Student: The site on this TsetseEP domain-containing protein from Tenebrionidae mixes greasy side chains with charged and polar ones along its helices. How can a binder cover the former without stranding the latter?

The target sequence is: MKRQVFVILVAFLAYQVNSSQIRDIIDEAEKQLAELKSIVEGNILLSHVTLKNLEYDFLSNNHNVLTQGVVSIQQESETISAQVQSIKDLAQAANKDISSCTSIREELLKRLPAEYGEQLKECIFHLNREEATFVTESKYIIDISINKVHHLEHQFEQCNREIVCISPLLTEIQMDKIRLPQNIKTQVTAVESLLTSLKVSATQCSDRFVSQYTSDANSILQDIISCANRIIG

The starting minibinder, 80 residues long, is: MDRDALFDFLKSLRRIKNKDDLKDAYDDFEENLFPDLEDEDLREEFLRLKKEAADPDADLFMSFRSLRRSIQKIILKAVQ

Here is the predicted structure of the unmutated complex.
Amino acid sequence: MKRQVFVILVAFLAYQVNSSQIRDIIDEAEKQLAELKSIVEGNILLSHVTLKNLEYDFLSNNHNVLTQGVVSIQQESETISAQVQSIKDLAQAANKDISSCTSIREELLKRLPAEYGEQLKECIFHLNREEATFVTESKYIIDISINKVHHLEHQFEQCNREIVCISPLLTEIQMDKIRLPQNIKTQVTAVESLLTSLKVSATQCSDRFVSQYTSDANSILQDIISCANRIIG
Amino acid sequence: MDRDALFDFLKSLRRIKNKDDLKDAYDDFEENLFPDLEDEDLREEFLRLKKEAADPDADLFMSFRSLRRSIQKIILKAVQ
């Protein structure tokens, strides 16, 4: 082979290798961008299912806490009513009129369960609204992750397949294949942490208003007992 | 910390469309809610993020995410 033909052939082969390597990098960037989109879309869909299940569990927990608290108030109300009736029976047996002890106080006792039940309901529903806000805002952050992918798609098109433009974009795509799924996971974990704390708060709502009801109702009962005892003797 | 104000602030962040809105949101939190924030790590993080968001080269998407995450951490602390 003549030296001139060899030199031309080597130069031609080197040119073709350089052009092939540039095209391969651009094709790899395009491939990784499609993979990023698929990864982010999949993570968004999975996060929606997970968040929906977490919300359902939370709302179910709070419904049960509310129901149990209302039942506790109602059961205590029945116990107190039975004690008031027992005192009335004692007064009747002693031929004493205790209506001055019972007429107003029984009306108060009759209204307390509904009043404390309403306050417990409002306490629980406030927590439900806090959950709804936090989940909605977490979903927003999760959902806009696809906007970063769309931005990268636009930047890829603006590069006009030029290697100097594409090369830093490929780096950004590779970073986002890690960052965007982790950001989505962080949002779901934040919701899990919030719901754990709000479930404790829901139990505290119930404990507080059941205890306050019990204290107030028994105070009125003791006033009835003291008043009636003074009359019966 | 006023929990209702924190949740309202988090909700308001949806309206951020540009860097000026982001700056206004940081200024609003710093004026109205930051004085009540006692956790030193969260205070330092907020101030660092505010400084980073003011950089003209800062990515708007990542700055939005950082602010929202910071406020969510503050909320998580407040509800414990």

Tutor: We can compare candidates, each against its parent, the best design so far. All structures and outcomes here are computed, not measured. Residues numbered above 100 are the target's, and the others we name are the binder's.

Student: How do R3K, K17N, Y26F and F64R together compare with the parent? R3, on helix 1, forms a salt bridge with target E130, while the others make no lasting contact.

Tutor: This candidate probably underperforms by a wide margin. No reliable binding arrangement emerges, and no single swap can be blamed.

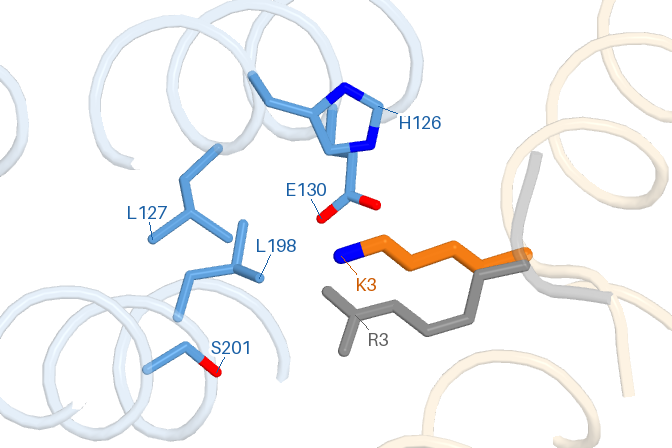
R3K is overlaid on the parent's pose near target H126 and E130, with the old side chain gray, the new one orange and target residues blue. Only one of the repeated predictions is pictured each time, with dashes for its possible hydrogen bonds; the discussion ignores those that don't recur across predictions.

Student: Is F61Y favourable or unfavourable? F61, on helix 4, rests against target I144.

Tutor: Favourable, as modelled, so it carries forward. Y61 still touches I144. Its hydroxyl may suit the polar surroundings while the ring preserves the packing.

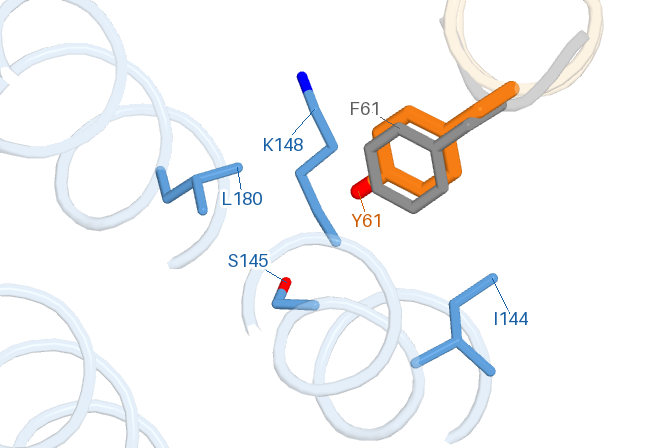
F61Y is shown with target I144, S145, K148 and L180.

Student: Is the R14Y candidate expected to bind less well? R14, on helix 1, pairs with target E137 and leans on Y140.

Tutor: Yes, it is predicted to bind far less well. Y14 finds no steady partner, which suggests that arginine's reach and positive charge matter beside this glutamate.

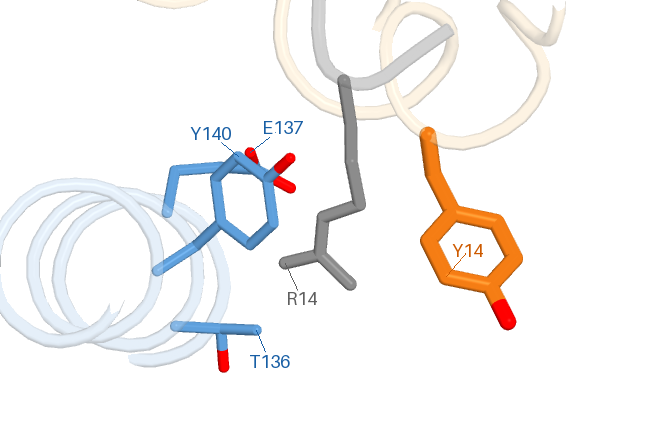
R14Y is shown with target T136, E137 and Y140.

Student: How does I75Y change modelled binding? I75, on helix 4, lies against target F134.

Tutor: It erodes predicted binding severely, leaving no dependable pose. Tyrosine may be too bulky for the space beside F134.

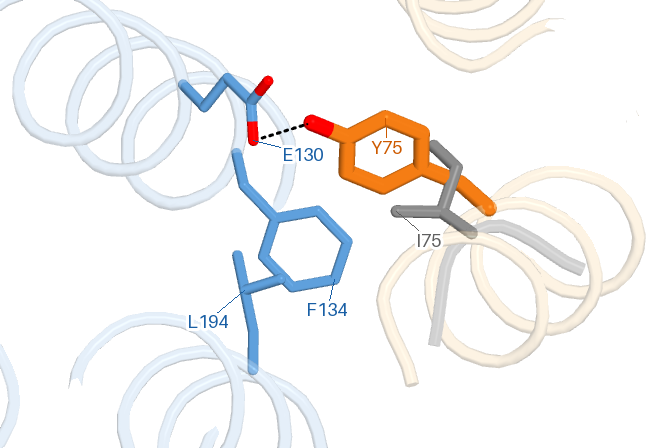
I75Y is shown with target E130, F134 and L194.

Student: How does Q72H compare? Q72, on the same helix, touches target F134 and hydrogen-bonds to S138 and Q187.

Tutor: It probably underperforms the parent. H72 keeps F134 and Q187 but loses S138, and binder R65 shifts from N183 to the backbone of I141. The rigid ring may fit awkwardly and unsettle nearby contacts.

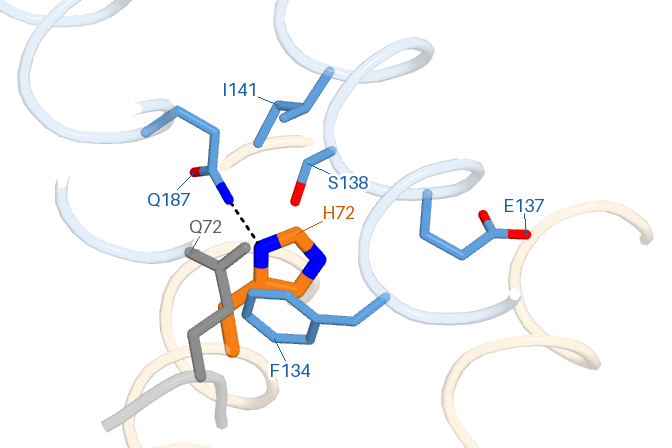
Q72H is shown with target F134, S138 and Q187.

Student: Is V79S favourable or unfavourable? V79, at the end of helix 4, nestles against target L194, S197 and L198.

Tutor: Strongly unfavourable in the prediction. The binder adopts a different pose, with S79 against I104. Serine probably offers too little nonpolar surface to hold the leucine patch.

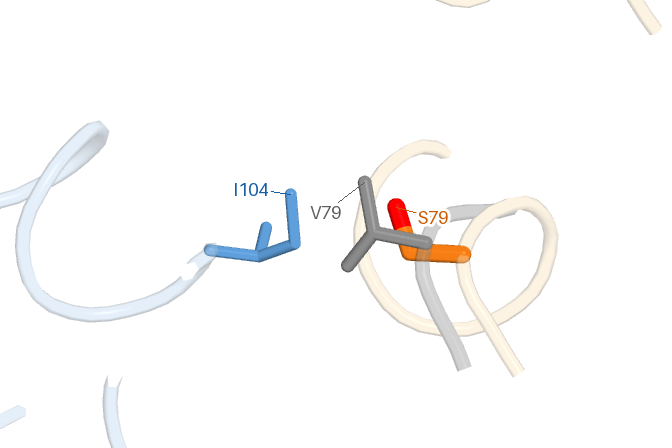
V79S is shown near target I104, with the parent binder overlaid on the new pose.

Student: Is the R68L candidate predicted to bind less well? R68, midway along helix 4, forms a salt bridge with target E137 and lies against it, Y140 and I141.

Tutor: Yes, computed binding is far weaker, with no convincing pose. Leucine cannot offer a polar partner near E137, which may be the cost.

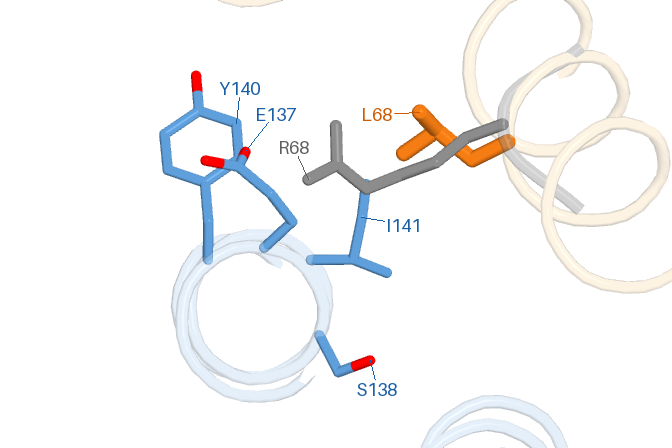
R68L is overlaid on the parent's pose near target E137, Y140 and I141.

Student: What does S66N do? S66 sits on helix 4 without a steady target contact.

Tutor: It boosts predicted binding and joins F61Y in the parent. N66 has no steady contact either. Elsewhere, binder L10 gains T133, R14 gains T136, and Q72 bonds to the F134 backbone, while Y61 and R65 lose their packing against I144 and N183, respectively. These shifts don't clearly explain the gain.

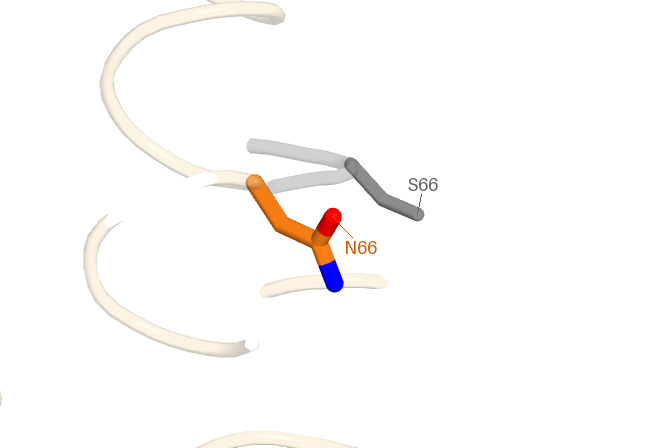
S66N is shown with no target residue close enough to draw.

Student: How does R68H compare? In this parent, R68 still pairs with target E137 and touches Y140 and I141.

Tutor: It probably matches the parent, which stays. H68 hydrogen-bonds to the E137 backbone and touches E137 and I141. Among other shifts, binder Y61 regains I144 and bonds to S145. Set beside leucine, this suggests that a polar contact can stand in for the salt bridge.

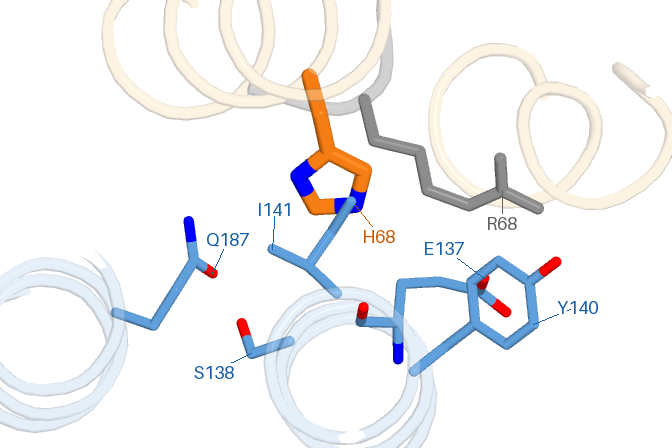
R68H is shown with target E137, Y140 and I141.

Student: Is L76Y favourable or unfavourable? L76, on helix 4, sits among target F134, A190, S193 and L194.

Tutor: Very unfavourable, as modelled. Y76 keeps S193 and L194 but loses F134 and A190. The long, polar-tipped ring probably cannot settle into the hollow that leucine fills.

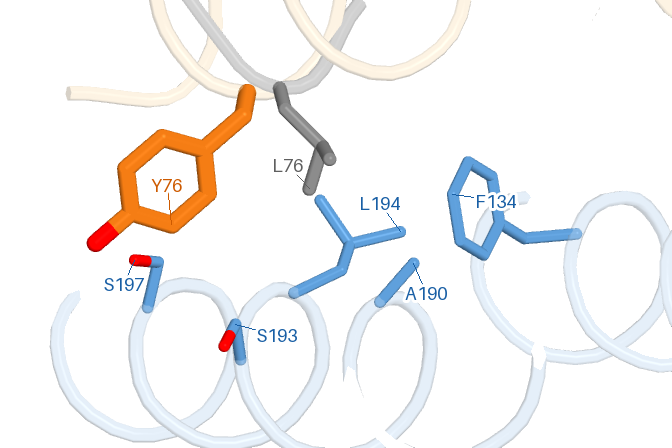
L76Y is shown with target F134, A190, S193 and L194.

Student: Would a candidate combining F64H, R68H, R69T and L76I be predicted to bind less well? F64 grazes target Y140, and R69 only brushes I141, T186 and Q187. R68 has its E137 salt bridge, and L76 its hollow beside F134.

Tutor: No, this candidate is expected to bind better, and all four swaps carry forward. H64 touches I141, H68 touches I141 and bonds to the E137 backbone, T69 hydrogen-bonds to Q187, and I76 keeps leucine's partners. Firmer contacts at 64 and 69 may help, but only R68H appears alone, where it looks neutral, so no single swap earns the credit.

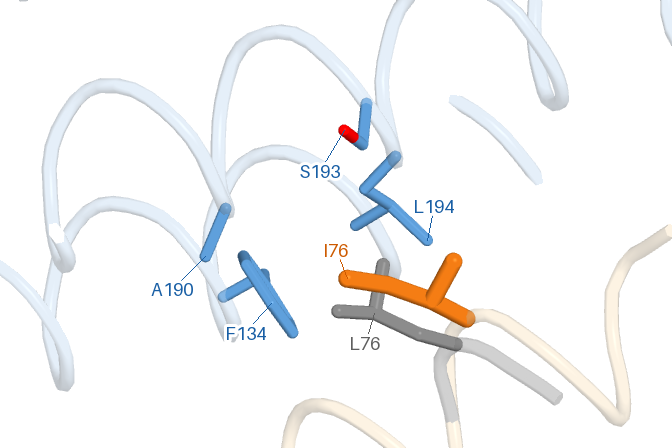
L76I is shown with target F134, A190, S193 and L194.

Student: How does R65Y change computed binding? R65, on helix 4, touches target I141 and N183, hydrogen-bonding to the latter.

Tutor: It leaves predicted binding about as is, so the parent stays. Y65 bonds to the N183 backbone and lies against N183 and Q187, apparently trading one set of contacts for a comparable one.

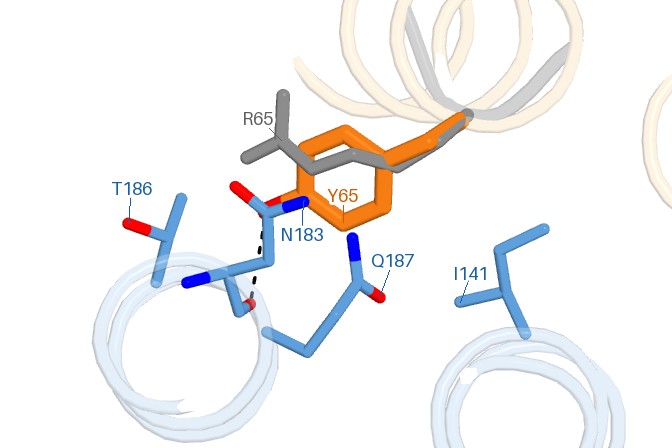
R65Y is shown with target I141, N183 and Q187.

Student: How does V79T compare? V79 still meets target L194, S197 and L198.

Tutor: It probably matches the parent and isn't kept. T79 retains both leucines and hydrogen-bonds to S197. Unlike serine, threonine has valine's branched shape and a methyl group, which may preserve the packing.

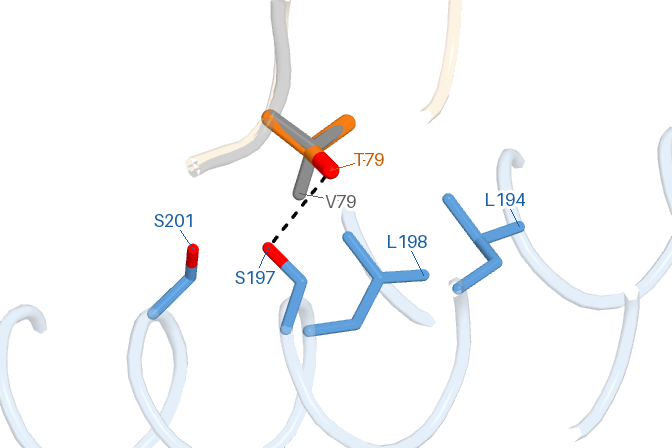
V79T is shown with target L194, S197 and L198.

Student: Is V79I, on that same patch, favourable or unfavourable?

Tutor: Neither; it looks neutral in the prediction, and valine stays. I79 touches S197 and L198 but loses L194, so the extra carbon seems to add nothing.

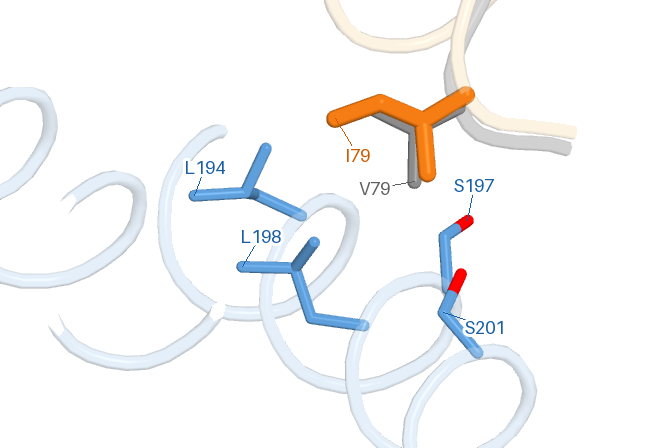
V79I is shown with target L194, S197 and L198.

Student: Is the Q72S candidate expected to bind less well? Q72 still touches target F134 and bonds to S138 and Q187.

Tutor: No, it is predicted to bind about as well, and glutamine stays. S72 keeps F134 and the Q187 bond. Since serine also gives up S138, histidine's setback more likely reflects its shape than that missing bond.

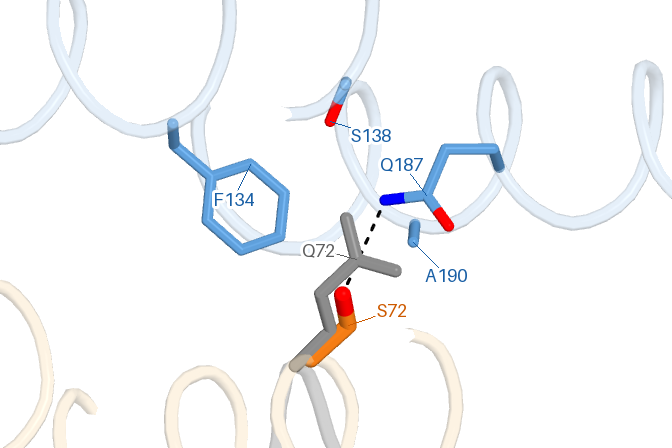
Q72S is shown with target F134, S138 and Q187.

Student: Which candidate ranks best overall?

Tutor: The one carrying F61Y, F64H, S66N, R68H, R69T and L76I. It is predicted to bind far better than the start, with a confidently modelled interface.

Its sequence is: MDRDALFDFLKSLRRIKNKDDLKDAYDDFEENLFPDLEDEDLREEFLRLKKEAADPDADLYMSHRNLHTSIQKIIIKAVQ

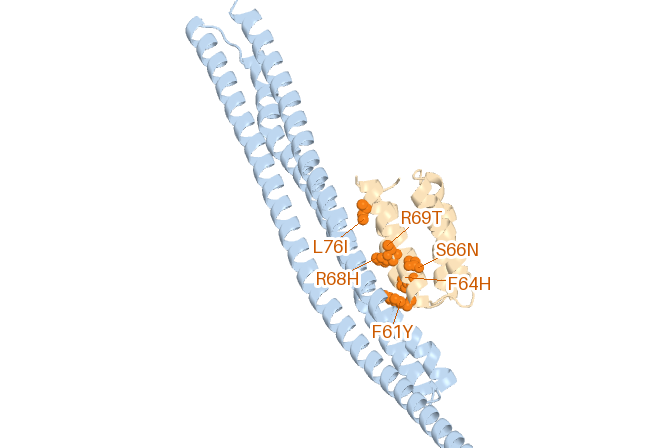
The final complex has the target in pale blue and the binder in pale orange, with side chains that differ from the start as orange spheres.

Student: So what does this target want from a binder?

Tutor: The predictions favour aliphatic side chains at binder positions 75 and 76 against target F134, and a branched one at 79 against the L194 and L198 patch. Near E137, they favour arginine at 14 and a hydrogen-bonding residue, arginine or histidine, at 68. Glutamine or serine suits 72, facing Q187, and 65 accepts arginine or tyrosine. Tyrosine is preferred at 61, where the best design has it against I144, K148 and L180 and bonded to S145. H64, T69 and I76 have support only within their combination, and N66 helps for unclear reasons.

The predictions argue against tyrosine at 14, 75 or 76, leucine at 68, histidine at 72 and serine at 79. Overall, they favour snug nonpolar packing on the greasy patch, with polar partners for the glutamate and glutamine beside it.